A binder for this site had to cover exposed nonpolar side chains while also accommodating the charged residues and backbone groups scattered among them. The site belonged to an Asp23/Gls24 family protein from Actinophytocola, and the binder was a helical miniprotein of 81 residues. Nothing here was measured in a laboratory: all structures and binding effects were computational predictions.

Target sequence: MTAATDLVHDLLAALAGVPGLRPATPVATGRAPWGWNRDAMAIDLNPAVSRGADAGHTVVVRVVATQLPLPPLVRRAEQALSAVLATSELPVTRLRLEVTDLDGAAFA

Starting binder: QSYAERMVERILRRILRVVRERAARAGGRLSLREKIALFERLVERVFEGAEEEEEELYRRFRFLAERAARRFAKRGRLLFQ

Backbone model:
């Protein structure tokens, strides 16, 4: 597999270690069995459109929060994801973590 | 419309849905003012715990959410659909 595929897998694994967040998937059946590659849809690896040949990728990671409050949760997630990016073979210059929704469980 | 603004709008819609659900559980006994107060408390809960270097980012989100709540009150209409 490619370096990009390995990075997506490692980012998803790191995200799984952060209680209170899950990968944001497209609105779909919701009942699809595990085994679909839906969680990878939460992550985009975009080449930077910046000047020069030394531009790296922008990584966008989309999540749904299942706990509150958001600021400490976002900090923990950014730390975990940044640790993965630090060892990536793919050059990454920007990480964007997007909270796309709050699950009802966050308001329990 | 910026990416951050779209994210805030999605979060606000979820919070409004929670307010609607809690009002329904109260048997419709929440007044408009009570719904707005609940909304503002939920927004505050969502953004609680920002550290100093994060404060401006989350203050912007909080400001947008509170402004939306006040527009709701000013017009006297429910934001729940």
């Amino acid at each position: 597999m490619t370096a990009a595929t390995d990075l997506v897998h490692d980012l998803l694994a790191a995200l799984a270690g952060v209680p209170g967040l899950r990968p944001a998937t497209p609105v779909a059946t919701g009942r699809a069995p595990w085994g679909w590659n839906r969680d990878a849809m939460a992550i985009d690896l975009n080449p930077a459109v910046s000047r020069g040949a030394d531009a790296g990728h922008t990584v966008v990671v989309r999540v749904v929060a299942t706990q509150l409050p958001l600021p400490p949760l976002v900090r923990r997630a950014e730390q975990a994801l940044s640790a993965v990016l630090a060892t990536s073979e793919l050059p990454v210059t920007r990480l964007r973590l997007e909270v796309t929704d709050l699950d009802g469980a966050a308001f329990a | 419309q910026s990416y951050a603004e779209r994210m805030v709008e999605r979060i606000l819609r979820r919070i409004l849905r929670v307010v609607r659900e809690r009002a329904a559980r109260a048997g419709g006994r929440l007044s408009l003012r009570e719904k707005i107060a609940l909304f503002e408390r939920l927004v505050e809960r969502v953004f609680e715990g920002a550290e100093e270097e994060e404060e401006e980012l989350y203050r912007r989100f909080r400001f947008l959410a509170e402004r939306a709540a006040r527009r709701f009150a000013k017009r006297g209409r429910l934001l729940f659909q």

A script chose the mutations and applied each set to the running best, initially the starting binder. All mutations were in the binder, and target residues are identified as such.

## Variant 1: R45F/V46M

R45F/V46M left predicted affinity about the same and was not kept. In helix 2, R45 had rested against the target's L68 and hydrogen-bonded to its A106 backbone. Phenylalanine gave up that bond and lay against the target's L68 and P69. M46 lost valine's contacts with the target's L102 and F107 but stayed against its L68 and L70, preserving a backbone-to-backbone hydrogen bond with the latter.

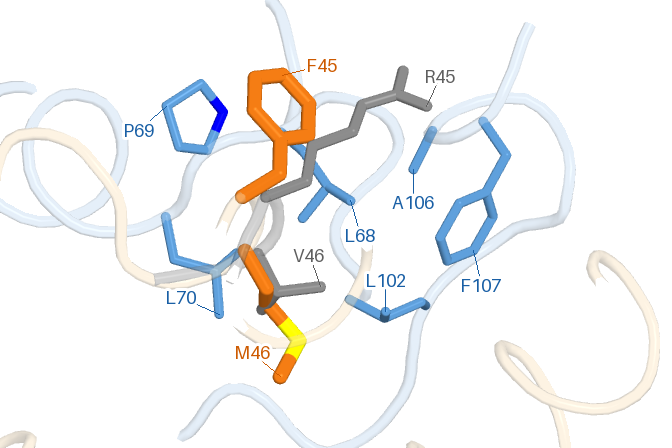
R45F/V46M near the target's L68, L70 and A106, with old side chains in gray, new ones in orange and target residues in blue. These views use one predicted model apiece and draw its polar contacts as dashes; the text counts only contacts that most of the models share.

## Variant 2: M7I/R14Y

Predicted affinity decreased sharply with M7I/R14Y, and both helix 1 mutations were dropped. I7 only grazed the target's V99, which methionine had packed against. R14 had formed a salt bridge with the target's D101 and a hydrogen bond to its L102 backbone. Tyrosine lost both, bonding to the target's G104 backbone instead. Either mutation could have been responsible.

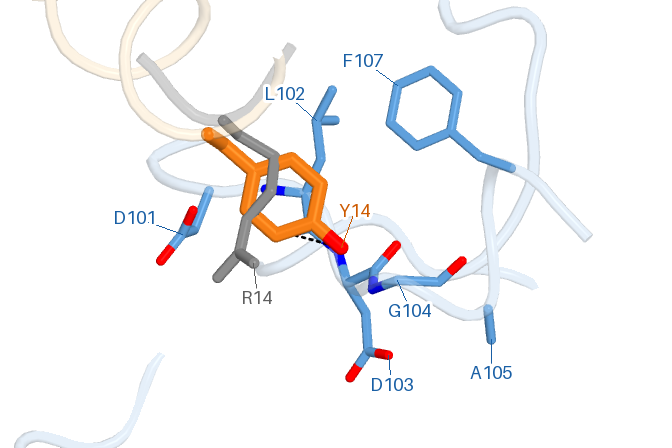
R14Y beside the target's D101, L102, G104 and F107.

## Variant 3: R45A/E48A

R45A/E48A was predicted to be harmless, but offered no gain and was set aside. A45 lost the hydrogen bond to the target's A106, while A48, in the following loop, still met the target's P69. The binder's G49 also lost its backbone hydrogen bond to the target's R75. Neither long, charged side chain appeared essential.

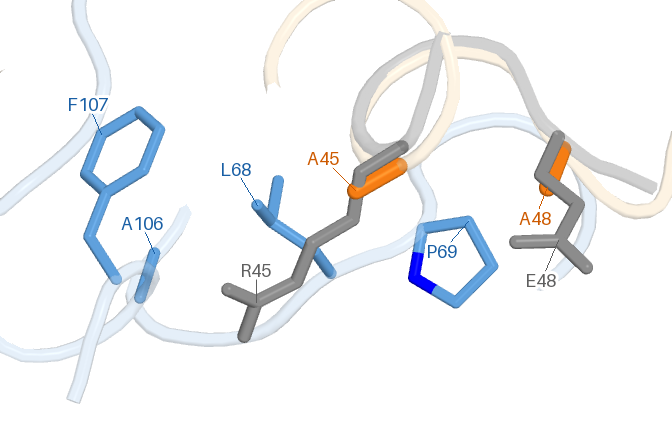
R45A/E48A with the target's L68, P69 and A106.

## Variant 4: R14Y

On its own, R14Y decreased predicted affinity, so the starting binder remained the running best. The ring lay along the target's L102, D103, G104 and F107, but arginine's salt bridge and original hydrogen bond were gone again. So was the bond from the binder's R22 to the target's F107 backbone. Broader packing apparently could not replace these polar contacts. The milder loss than in variant 2 suggested that M7I had added harm there.

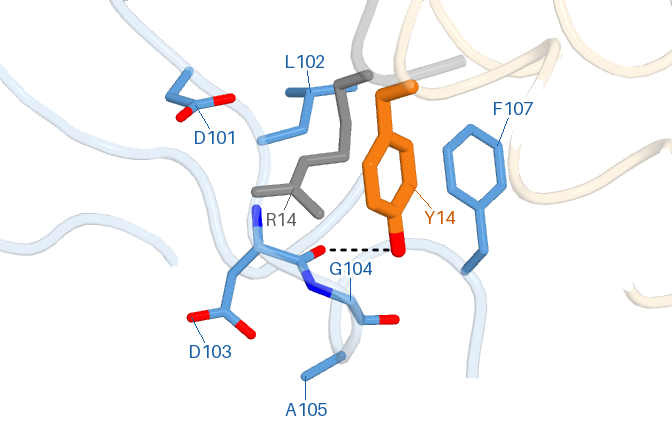
R14Y and the target's stretch from D101 to A105, with its F107.

## Variant 5: M7N

M7N increased predicted affinity and became the running best. Position 7 exchanged contact with the target's V99 for contact with its T100, and the binder's R10 and I11 both settled against the target's D101. Meanwhile, V46 lost touch with the target's L102 and F107. A shorter, polar side chain may have let helix 1 fit this polar stretch more closely.

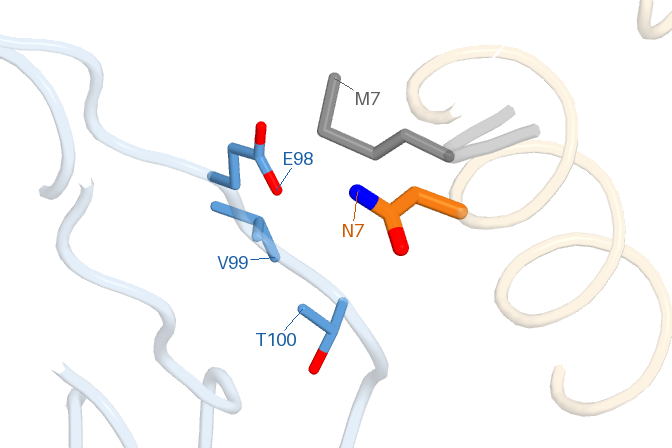
M7N facing the target's E98, V99 and T100.

## Variant 6: Y58P

Y58P made little difference to predicted affinity and was not adopted. The tyrosine in helix 3 had leaned on the target's P71, whereas proline found no lasting contact. Proline also tends to disrupt helices, so the tolerance suggested that the interface depended little on this position.

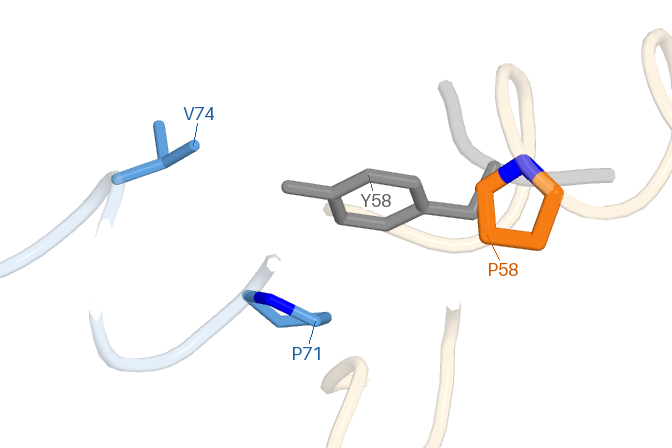
Y58P near the target's P71 and V74.

## Variant 7: Y3R/E48F

The pair Y3R/E48F was predicted to be harmful and was discarded. In helix 1, R3 replaced tyrosine's packing against the target's E98 with a salt bridge, but also approached the target's positively charged R96. F48 hardly reached the target's P69, which glutamate had contacted. Elsewhere, N7 lost contact with the target's T100, and R10 lost its hydrogen bond to that residue's backbone. The cost could not be assigned to either mutation.

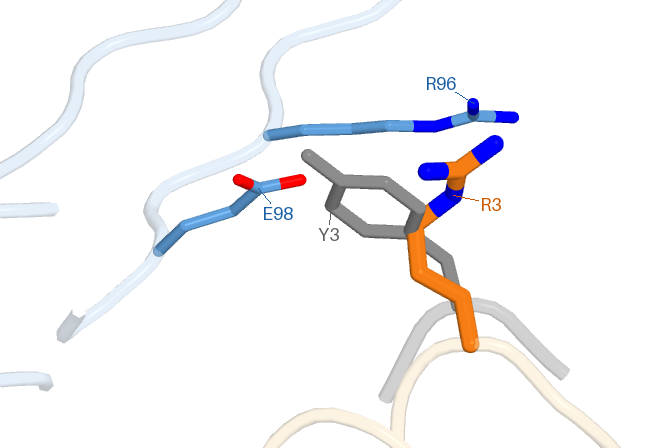
Y3R near the target's R96 and E98, with the old binder superimposed on the new pose.

## Variant 8: V46W

V46W caused a large decrease in predicted affinity and went no further. Tryptophan retained the packing and backbone hydrogen bond with the target's L70 but lost valine's contact with its L68. The indole was probably too bulky to sit well where the two backbones met.

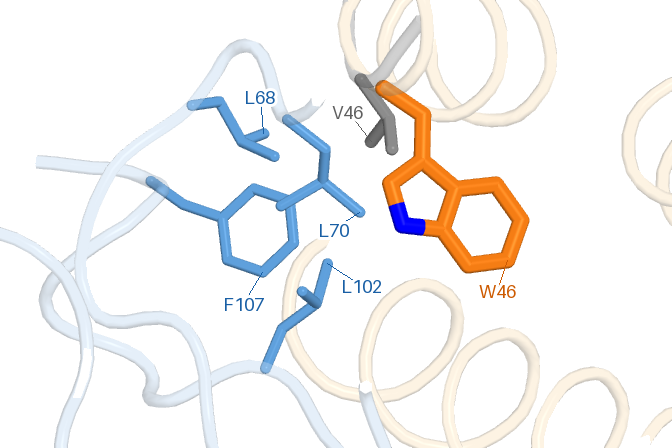
V46W among the target's L68, L70, L102 and F107.

## Variant 9: R14H

With R14H, predicted affinity decreased steeply, leaving the running best unchanged. Histidine hydrogen-bonded to the target's D101 in place of the salt bridge and no longer reached its L102. The binder's N7 and R10 also lost their contacts with the target's T100. Like tyrosine, histidine seemed unable to reproduce arginine's combination of reach, charge and hydrogen bonding.

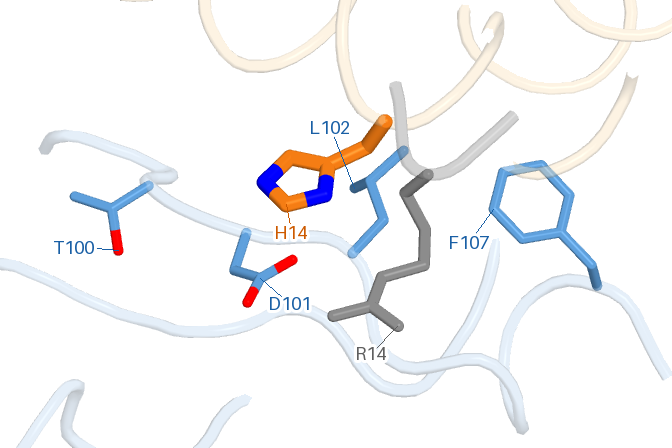
R14H beside the target's T100, D101 and L102.

## Variant 10: Y3R/I11M

Y3R/I11M was predicted to be helpful, and both mutations joined M7N in the running best. M11 kept isoleucine's contacts with the target's D101 and L102 and extended to its V99, while the binder's I15 gained contact with the target's L102. R3 again formed a salt bridge with the target's E98, this time near the like charge of the target's R62. Methionine's flexible reach, the new charge pair or both could have supplied the gain.

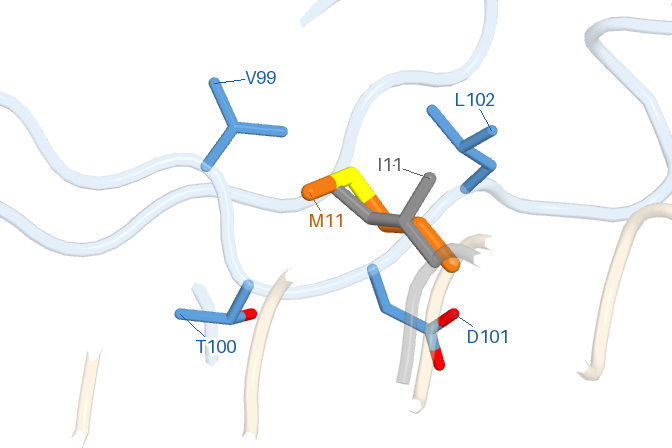
I11M alongside the target's V99, T100, D101 and L102.

## Variant 11: V46A

Predicted affinity held about level with V46A, so valine stayed. Alanine no longer packed against the target's L70, but kept the backbone hydrogen bond to it and the contact with the target's L68. Position 46 appeared to tolerate trimming much better than the bulk of tryptophan.

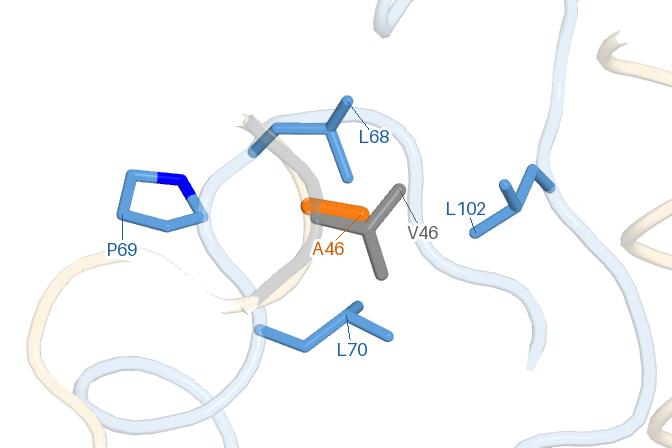
V46A near the target's L68, P69 and L70.

## Variant 12: Y58P

Repeated on the newer running best, Y58P was again predicted to be harmless and was again left out. Its contact with the target's P71 vanished, as did the bond from G49 to the target's R75. The binder's F47 came against the target's L70, perhaps offering some compensation.

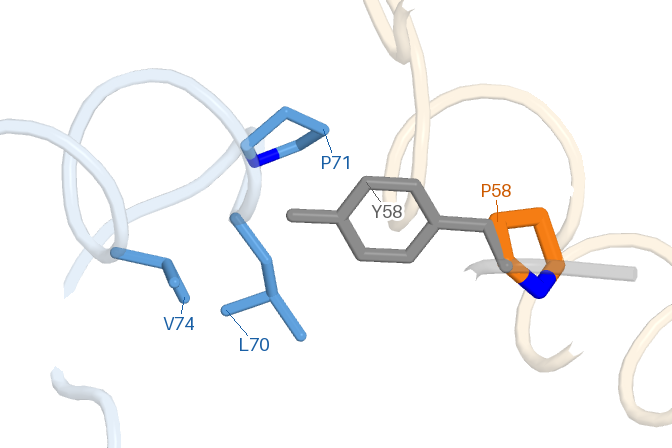
Y58P with the target's L70, P71 and V74.

## Variant 13: R3K/Y58S

R3K/Y58S scarcely changed predicted affinity and was not carried forward. Lysine preserved the salt bridge to the target's E98 without the close approach to its R62, suggesting that either positive side chain could serve. Serine made no persistent contact. The target's P71 lost its contacts with binder positions 50 and 58 but met the binder's F47 instead.

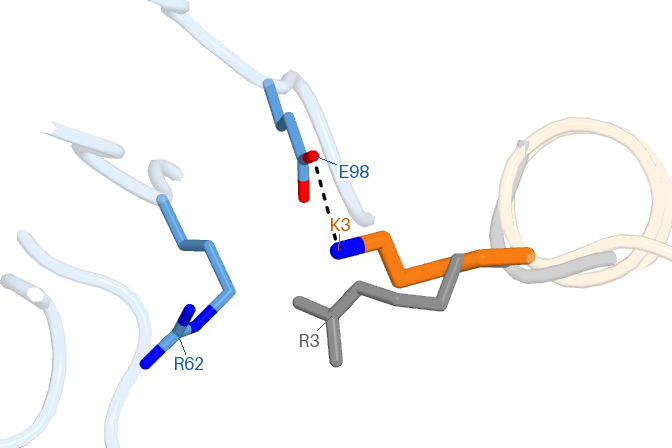
R3K near the target's R62 and E98.

## Variant 14: R10A/E48F

R10A/E48F was predicted to be very harmful and was rejected. The binder could not be placed reliably on the target, so there were no new contacts to interpret. R10 had hydrogen-bonded to the target's T100 backbone and rested on its D101, making its removal a plausible cause. However, E48F had also been part of an earlier unfavorable pair, and neither mutation was tested alone.

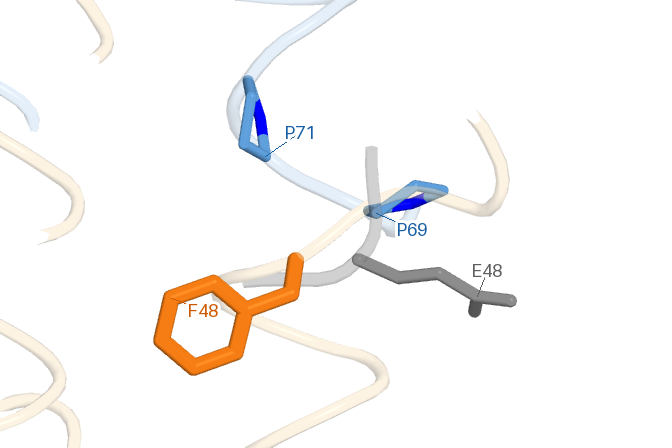
E48F with the target's P69 and P71.

## Variant 15: R45E/V46A

R45E/V46A had no appreciable effect on predicted affinity, and the running best stood. E45 lost the bond to the target's A106 and only brushed its P69, while A46 kept the backbone bond to the target's L70. Notably, the salt bridge between R14 and the target's D101 also disappeared. Losing that bridge was therefore probably not the whole reason that replacing R14 had been costly.

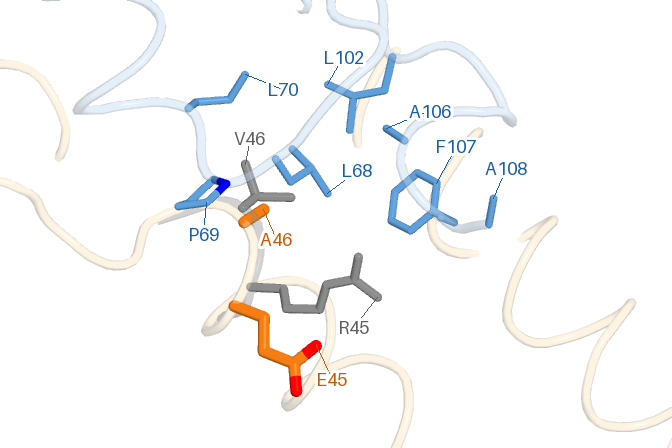
R45E/V46A near the target's L68, P69, L70 and A106.

## Variant 16: L57R

Predicted affinity increased with L57R, which entered the running best. Leucine at this helix 3 position had made no consistent contact with the target. Arginine lay against the target's V74 and formed a salt bridge with its E78. It likely suited this helix face because its hydrocarbon stem could cover a nonpolar residue while its tip reached an acidic one.

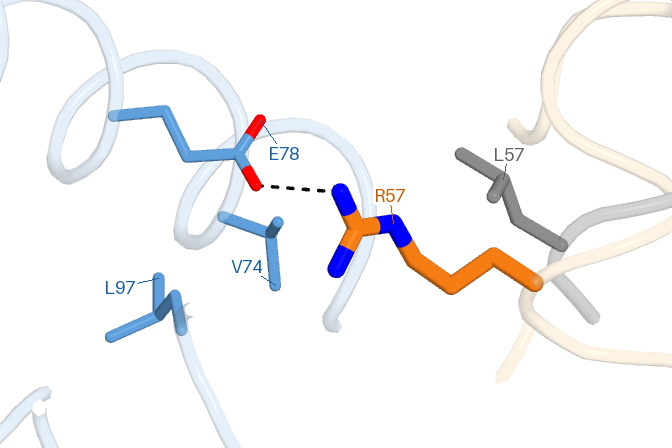
L57R with the target's V74, E78 and L97.

## Variant 17: A50E/E51V

The loop mutations A50E/E51V decreased predicted affinity and were not retained. Contact with the target's P71 passed from position 50 to V51, and E50 made a backbone hydrogen bond to the target's R75, which E51 had only skimmed. However, the binder's E54 lost its packing and salt bridge with that arginine, and R57 came away from the target's V74. The altered loop may have disturbed the seating of helix 3.

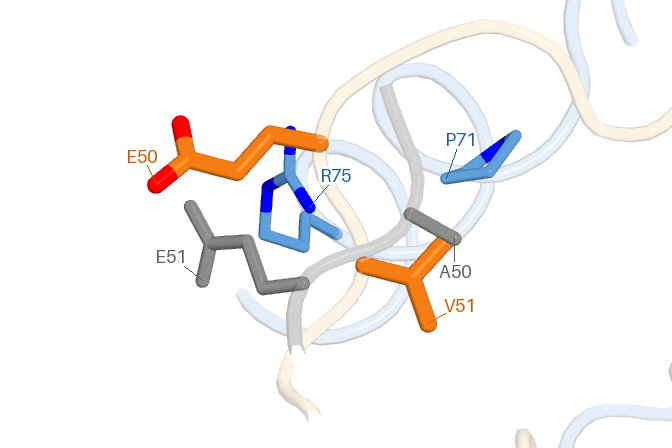
A50E/E51V beside the target's P71 and R75.

## The resulting design

The best design overall was variant 16, carrying Y3R/M7N/I11M/L57R. Its predicted affinity was far higher than that of the starting binder, and its interface was modelled with confidence.

Final binder: QSRAERNVERMLRRILRVVRERAARAGGRLSLREKIALFERLVERVFEGAEEEEEERYRRFRFLAERAARRFAKRGRLLFQ

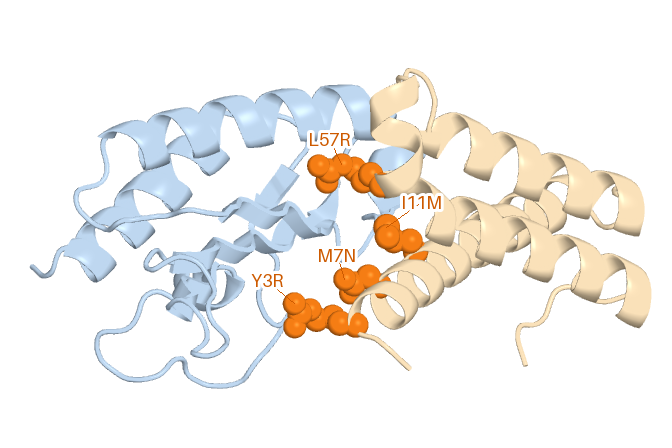
The whole final complex, with the target in pale blue, the binder in pale orange and side chains that differ from the start as orange spheres.

## What this target wants from a binder

The predictions favored a first helix fitted closely along the target's E98 to L102. Arginine was preferred at binder position 14, where it reached the target's L102 backbone, and small, polar asparagine at position 7. Arginine at 10, methionine at 11 and a positive charge at 3 also belonged to the favored arrangement, although their support came from paired mutations. The binder's nonpolar I15, V18 and L42 covered the target's F107 but were never varied.

Across the site, the predictions favored a small or flexible nonpolar side chain at binder position 46, whose backbone bonded to the target's L70. They also favored complementary charges on helix 3, with arginine at 57 facing the target's E78 and, on less direct evidence, glutamate at 54 facing its R75. Binder positions 45 and 58 tolerated very different side chains. The changes to avoid, by these predictions, were tyrosine or histidine at 14, tryptophan at 46 and the A50E/E51V pair, with isoleucine at 7, alanine at 10 and phenylalanine at 48 also suspect.